Scientist: The surface our nanobody covers is a mostly helical patch on a NifU family protein from Bacteria candidate phyla, with a loop alongside.

The target is: MATQAALDHALDELRPGFQADGFEIHVASIEAGDVVVVRIQHRPDACEECLIPDDMLTAMLETVMRRVAPEVAAVALEHETIDG

The starting nanobody is: QVQLVESGGGLVQAGGSLRLSCAASGSDFDIIFAGWYRQAPGKQRELVAAILVSGPTYYADSVKGRFTLSRDNAKNTVYLQMNSLKPEDTAVYYCNVFYRGMYWGQGTQVTVSS

This is the structural model for those sequences.
């Protein structure tokens, strides 16, 4: 399995777009069974209606992660609200 | 650099139809995600429809059954067929694609008169 840092760097292509809409994204952990946990942090001013539904976001992230680490079995999303 | 060219907007009477097109530059461009967003005056931008290369599609509740998103991979083009248009569909419609980054079109005006 690629390192957590390498998987997080795979998100660099997506990160600016999410940030522009008020979301921070990062790889939070790598769990048993090659499941990559991605955390989506919602800023107070986030464009909530801009965010694609979780099942589509999960599928997109799996495609992106597998470009770096083909062994990734799944992406799991964790949402949290953060203050500015 | 990726550029998106949106077309197909305009003025239409309620109940009418329009077909929006979004063509991505480059013949070897492999789109992972494509979506249509809209923004009405004084409102926040919202996702209307989206499609992933892996298959899943999404439609906002307000457009389900009326709008159909499709893609032509050979032309790197995404289409939004809008039927049974209502005045509340009036907005600037933006194409959004993900490839090696997120890219936005300049927007195309759709105006639905009663």
């Amino acid at each position: 399995m690629a390192t957590q840092a390498a998987l997080d760097h795979a998100l660099d292509e997506l990160r600016p777009g999410f940030q522009a809409d008020g979301f921070e994204i990062h790889v939070a952990s790598i769990e048993a069974g090659d499941v990559v946990v991605v955390r989506i942090q919602h800023r107070p001013d986030a464009c909530e209606e801009c965010l694609i539904p979780d099942d589509m976001l999960t599928a997109m992230l799996e495609t992106v992660m597998r470009r770096v680490a083909p062994e990734v079995a799944a992406v799991a999303l964790e949402h949290e609200t953060i203050d500015g | 650099q990726v550029q998106l060219v949106e077309s197909g907007g305009g003025l239409v009477q309620a109940g009418g139809s329009l077909r929006l097109s979004c063509a991505a530059s480059g013949s070897d461009f492999d789109i992972i995600f494509a979506g249509w967003y809209r923004q009405a005056p004084g409102k926040q931008r919202e996702l209307v429809a989206a499609i992933l290369v892996s298959g899943p599609t999404y439609y906002a509740d307000s457009v389900k059954g009326r709008f159909t998103l499709s893609r032509d991979n050979a032309k790197n083009t995404v289409y939004l067929q809008m039927n049974s248009l209502k005045p509340e569909d009036t907005a600037v419609y933006y194409c959004n694609v993900f490839y090696r980054g997120m890219y936005w079109g300049q927007g195309t005006q759709v105006t639905v008169s009663s």

Numbering is sequential along each chain, with no antibody scheme. What meets what?

Colleague: The binder's CDRs cover hydrophobic target residues, including Leu14, Ile52, Met56 and Met60, while its framework lies against the target's Cys47, Glu49 and Cys50. Every structure and outcome here is a computed prediction, not an experimental measurement. Each round modifies the template, meaning the best design so far.

Scientist: Do I51W and Y58M, in CDR2, strengthen or weaken the predicted complex?

Colleague: They weaken it. The binder's Ile51 only grazes target Met56, while its Tyr58 rests on target Pro53 and Met56. The variant has no reliable pose, so either the added bulk or the lost ring could be responsible.

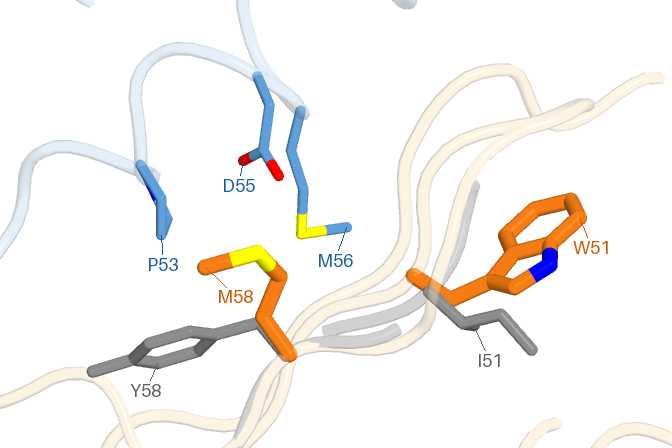
I51W and Y58M overlaid on the earlier pose near target Pro53 and Met56, with old side chains gray, new ones orange and target residues blue. Here and below, any dashes link polar atoms that lie close in one sampled model; only those that persist from model to model count as bonds in the text.

Scientist: How does predicted affinity change with L52W and Y58A?

Colleague: It falls. The binder's Leu52, in CDR2, sits against target Met56, Ala59 and Met60. Tryptophan might crowd that spot, and alanine cannot cover what tyrosine does, but the variant's placement is too uncertain to tell.

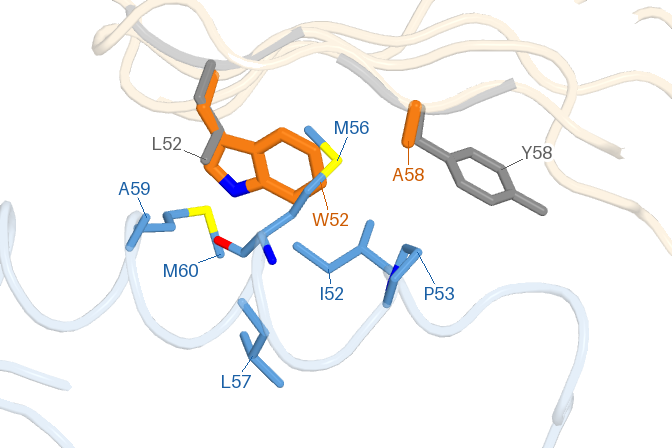
L52W and Y58A overlaid on the earlier pose near target Pro53, Met56, Ala59 and Met60.

Scientist: Suppose I claim that F98M with M102F, in CDR3, makes a better predicted binder. Do you agree?

Colleague: I agree, far better, and this becomes the template. The binder's Met102 only brushes target Glu13 and Leu14, whereas Phe102 nestles against Leu14, Phe18, Ile52 and Met60. Binder position 98 keeps target Leu14 and trades Val64 for Met60. The new ring plausibly fills a hydrophobic hollow, though this round cannot separate the substitutions.

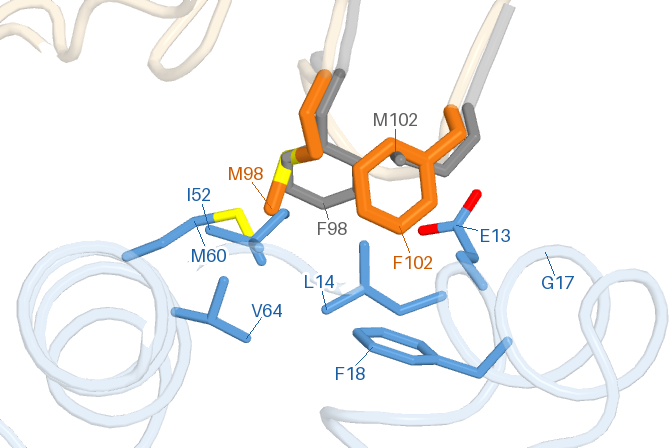
F98M and M102F with target Leu14, Phe18, Ile52, Met60 and Val64.

Scientist: Is F33M with I51M a predicted improvement?

Colleague: No, a large step backward. In CDR1, the binder's Met33 touches target Ile52 and Met60 just as Phe33 does, and its Met51 skims Met60 instead of Met56. The pose changes, though, so perhaps a flexible chain seats the binder less well than a rigid ring.

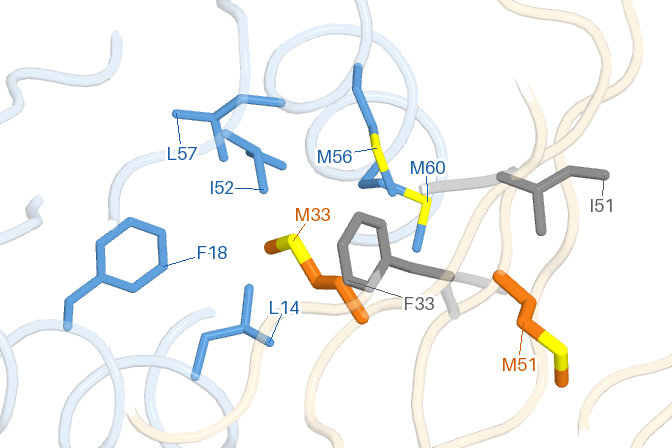
F33M and I51M with target Ile52, Met56 and Met60.

Scientist: What does F33I alone do to the modelled complex?

Colleague: It weakens it. The binder's Ile33 keeps target Ile52 and Met60 and even adds Leu14, but the pose shifts again. I infer that the flat ring's shape matters beyond its hydrophobicity.

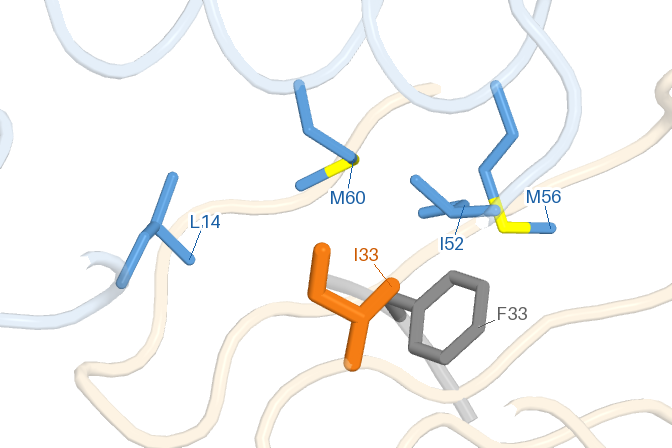
F33I with target Leu14, Ile52 and Met60.

Scientist: Describe predicted affinity after F33L and F102I.

Colleague: It falls sharply. In an altered pose, the binder's Leu33 meets target Ile52, Met56 and Met60. Its Ile102 keeps target Ile52 but leaves Leu14, Phe18 and Met60 for Cys50 and Leu51. Two aromatic rings go at once, so they cannot be judged separately.

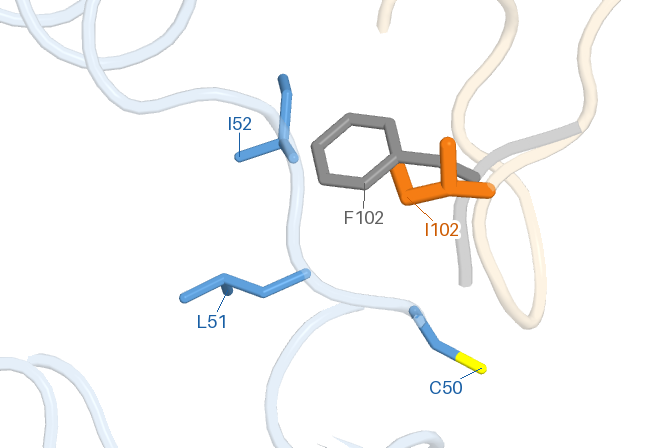
F102I with target Cys50, Leu51 and Ile52, the old binder overlaid on the new pose.

Scientist: Would you agree that I32L with Y58L is predicted to bind better?

Colleague: No, far worse. In the template, the binder's CDR1 residue Ile32 leans on target Met60 and Thr63, and Tyr58 covers target Pro53 and Met56. Both replacements stay hydrophobic with a different shape, but no dependable pose emerges to explain the loss.

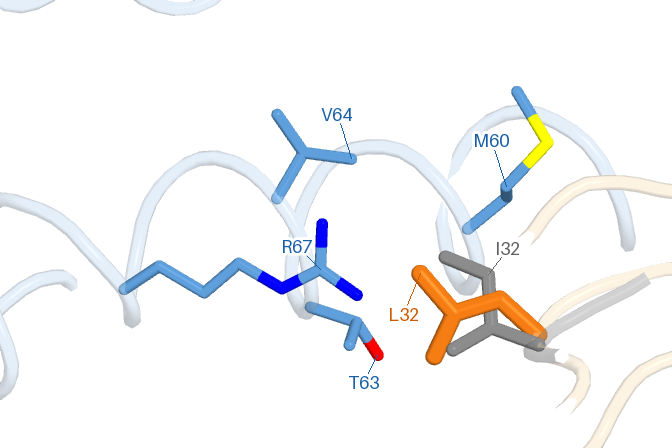
I32L overlaid on the earlier pose near target Met60 and Thr63.

Scientist: Does F102N improve on the template?

Colleague: No, it is a large predicted setback. The binder's Asn102 reaches only target Gly17, abandoning Leu14, Phe18, Ile52 and Met60. Elsewhere, a salt bridge forms between binder Asp30 and target Arg67, while one between binder Arg45 and target Asp21 disappears. A small polar amide seems a poor match for that greasy hollow.

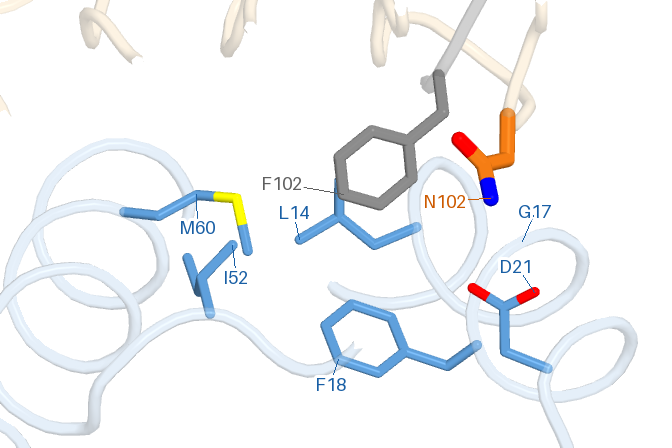
F102N with target Leu14, Gly17, Phe18, Ile52 and Met60.

Scientist: Is the predicted complex stronger or weaker with M98F?

Colleague: Much stronger, and this is the new template. The binder's restored Phe98 keeps methionine's contacts with target Leu14 and Met60 and adds Glu13 and Val64. Binder Leu52 also gains target Met60, and binder Arg100 gains target Arg67. The broad ring probably bridges the helices better. This also suggests that the earlier gain came from M102F, in spite of F98M.

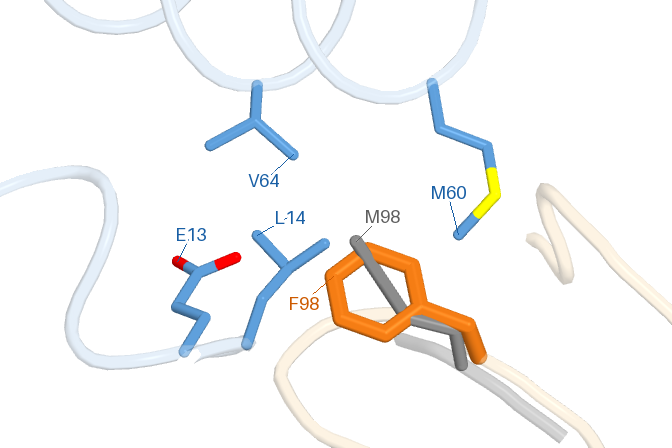
M98F with target Glu13, Leu14, Met60 and Val64.

Scientist: Where does predicted affinity go with F33Y and Y58H?

Colleague: It holds steady, so the template stays. The binder's Tyr33 still meets target Ile52 and Met60, and its His58 still meets Pro53 and Met56. Both keep a flat aromatic ring, which may be what these spots need.

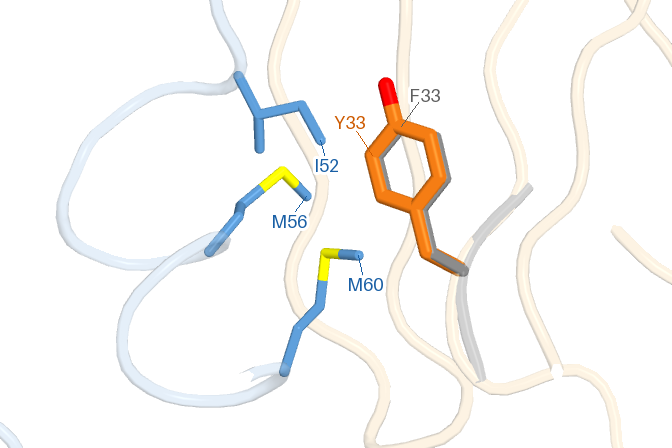
F33Y with target Ile52, Met56 and Met60.

Scientist: My next claim is that Y58H with R100L binds better in the prediction.

Colleague: I disagree; it is predicted to bind worse. Binder His58 keeps tyrosine's partners. In CDR3, however, the binder's Arg100 lies against target Glu13 and Arg67, forming a salt bridge with the glutamate, and Leu100 hardly reaches either. That bridge may outweigh the repulsion between the arginines, although R100L is not tested alone.

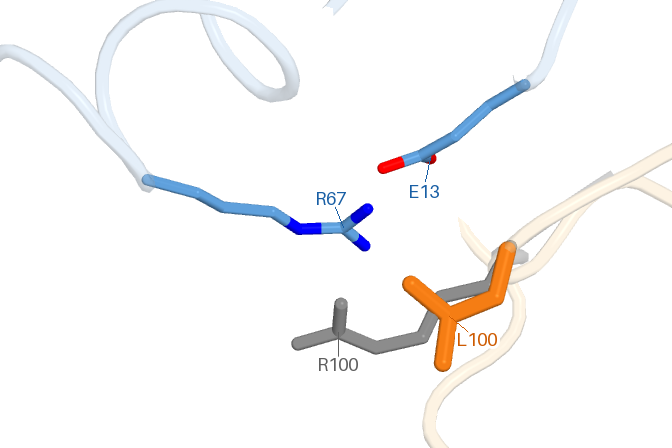
R100L with target Glu13 and Arg67.

Scientist: Are I51L and Y58K a step forward?

Colleague: No, a long predicted step back. Lysine puts a flexible, charged chain where the binder's Tyr58 covers nonpolar target Pro53 and Met56. Binder Ile51 has little target contact and may instead support CDR2. Without a trustworthy pose, both explanations remain guesses.

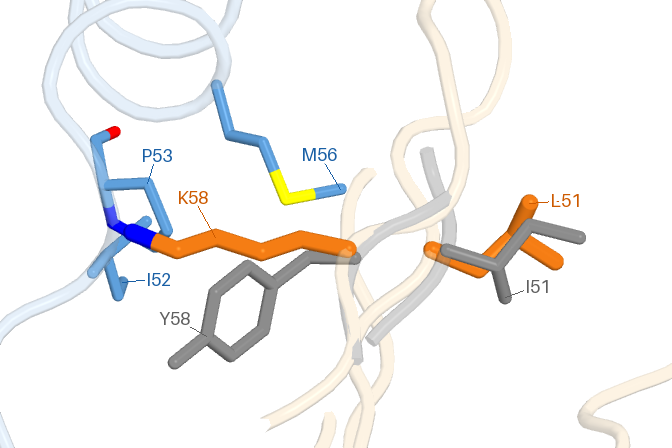
I51L and Y58K overlaid on the earlier pose near target Pro53 and Met56.

Scientist: Does F33Y by itself strengthen or weaken the modelled complex?

Colleague: It does neither, and we keep the template. The binder's Tyr33 holds target Ile52 and Met60, although its Leu52 slips off Met60. The added hydroxyl seems tolerated without contributing anything.

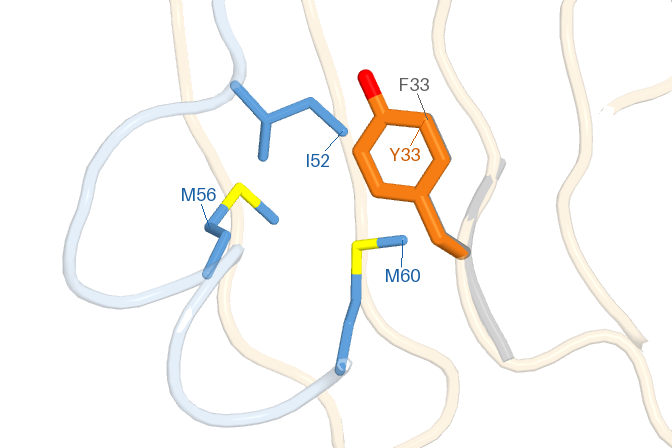
F33Y with target Ile52, Met56 and Met60.

Scientist: What happens to predicted affinity with P56L, in CDR2?

Colleague: It stays about level, so proline remains. The binder's Pro56 scarcely touches target Met56, while Leu56 lies against both Asp55 and Met56. Extra contact here, partly with a charged residue, apparently buys little.

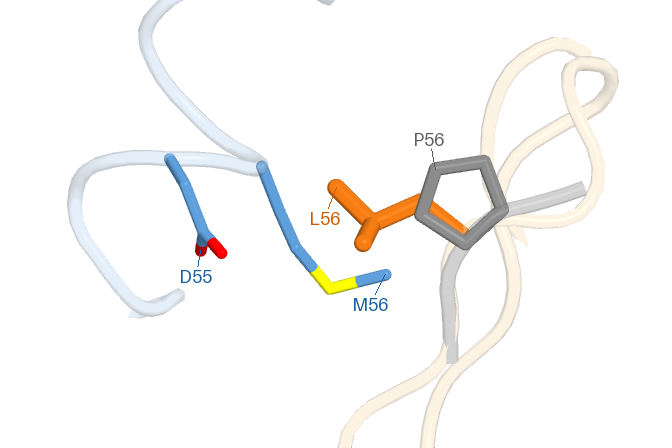
P56L with target Asp55 and Met56.

Scientist: Agree or disagree: F98N is the better predicted binder?

Colleague: Disagree; it is far worse. The binder's Asn98 only grazes target Glu13 and Leu14 and loses Met60 and Val64. The backbone hydrogen bond from binder Tyr99 to target Arg67 goes too, and new framework contacts do not compensate. Among the residues tried here, a large hydrophobic ring seems to anchor CDR3 best.

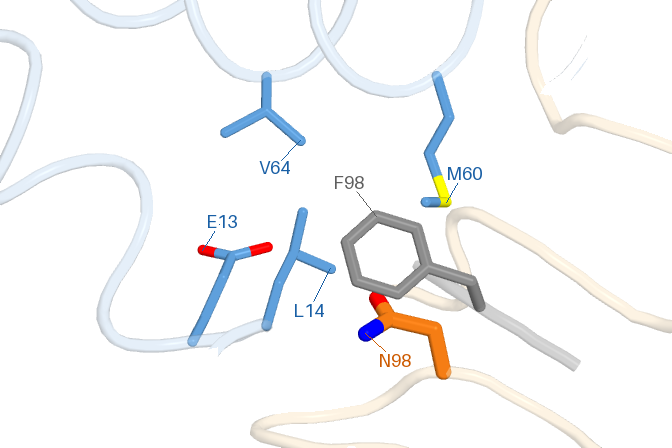
F98N with target Glu13, Leu14, Met60 and Val64.

Scientist: Is Y58H with G101A an improvement?

Colleague: No, a predicted step backward. Binder His58 retains target Pro53 and Met56, and Ala101 in CDR3, like glycine, merely skims target Glu13. Yet binder Phe102 loses target Ile52, and binder Leu52 loses Met60. Since His58 is tolerated alongside Tyr33, I suspect the added methyl disturbs the loop, but this pair cannot prove it.

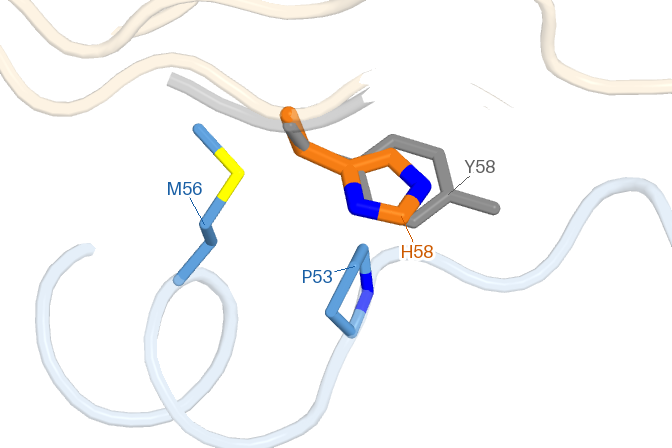
Y58H with target Pro53 and Met56.

Scientist: Do I32P and I51F tighten or loosen the predicted complex?

Colleague: They loosen it greatly. The binder's Pro32 gives up isoleucine's hold on target Met60 and Thr63, just brushing Thr63 and Arg67, while its Phe51 remains marginal to Met56. Binder Tyr99 also loses its hydrogen bond to target Arg67. Proline may distort CDR1, or phenylalanine may crowd the binder's fold.

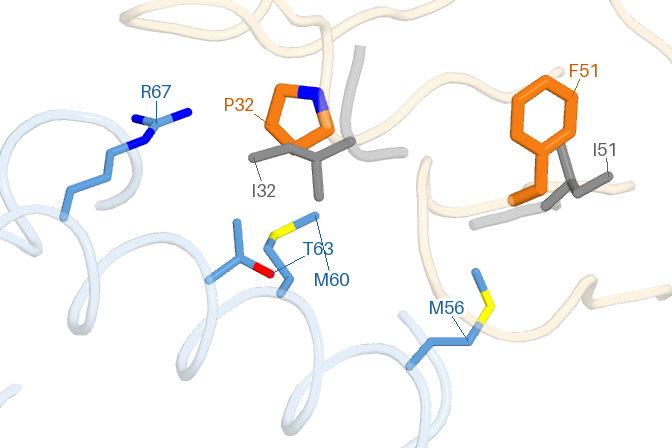
I32P and I51F with target Met56, Met60, Thr63 and Arg67.

Scientist: And how does predicted affinity respond to G101S?

Colleague: It drops steeply. The binder's Ser101 makes a hydrogen bond to target Glu13, which glycine barely reaches. But binder Phe98 and Arg100 stop packing against that glutamate, and binder Leu52 loses target Met60. As with alanine, a side chain here may interfere with a loop shape that glycine allows.

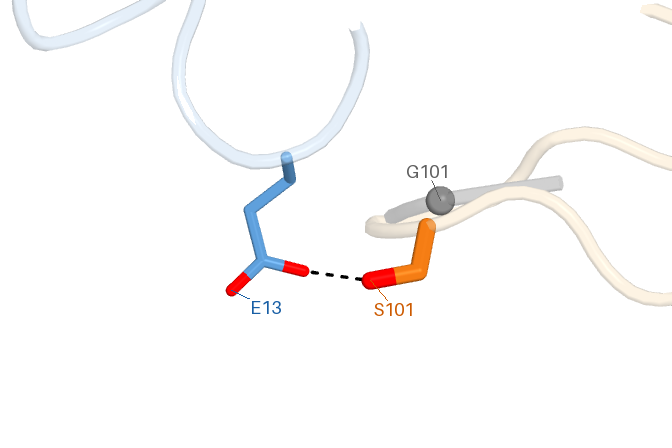
G101S with target Glu13.

Scientist: Which design comes out best overall?

Colleague: The starting nanobody with only M102F, since position 98 returns to phenylalanine. It is predicted to bind far better than the start, with a confidently modelled interface.

Its sequence is: QVQLVESGGGLVQAGGSLRLSCAASGSDFDIIFAGWYRQAPGKQRELVAAILVSGPTYYADSVKGRFTLSRDNAKNTVYLQMNSLKPEDTAVYYCNVFYRGFYWGQGTQVTVSS

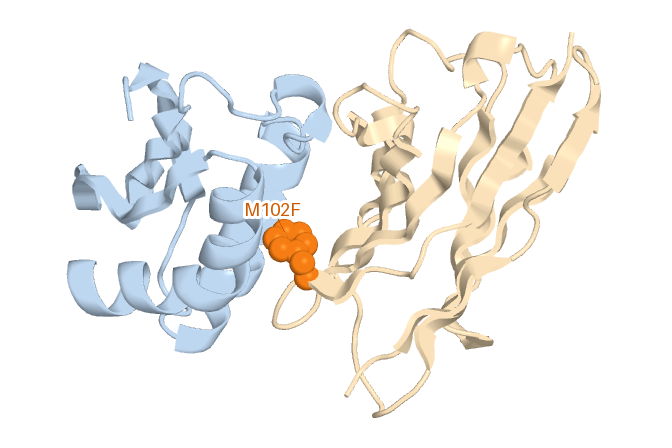
The whole final complex, with the target pale blue, the binder pale orange and the side chain that differs from the start as orange spheres.

Scientist: So what does this target want from a binder?

Colleague: The predictions favor aromatic rings over its hydrophobic patch. Binder Phe102 covers target Leu14, Phe18, Ile52 and Met60, binder Phe98 spans Glu13, Leu14, Met60 and Val64, and phenylalanine or tyrosine at binder position 33 covers Ile52 and Met60. They also favor glycine at binder position 101.

On weaker evidence from paired substitutions, they favor a ring at binder position 58 over target Pro53 and Met56, Arg100 beside target Glu13, and keeping the binder's Ile32, Ile51 and Leu52. The framework contacts with the target's Cys47, Glu49 and Cys50 remain untested.

They argue against small polar residues at binder positions 98 and 102, against swapping the interface rings for aliphatic chains, and against adding a hydrogen bond at the cost of the packing around it.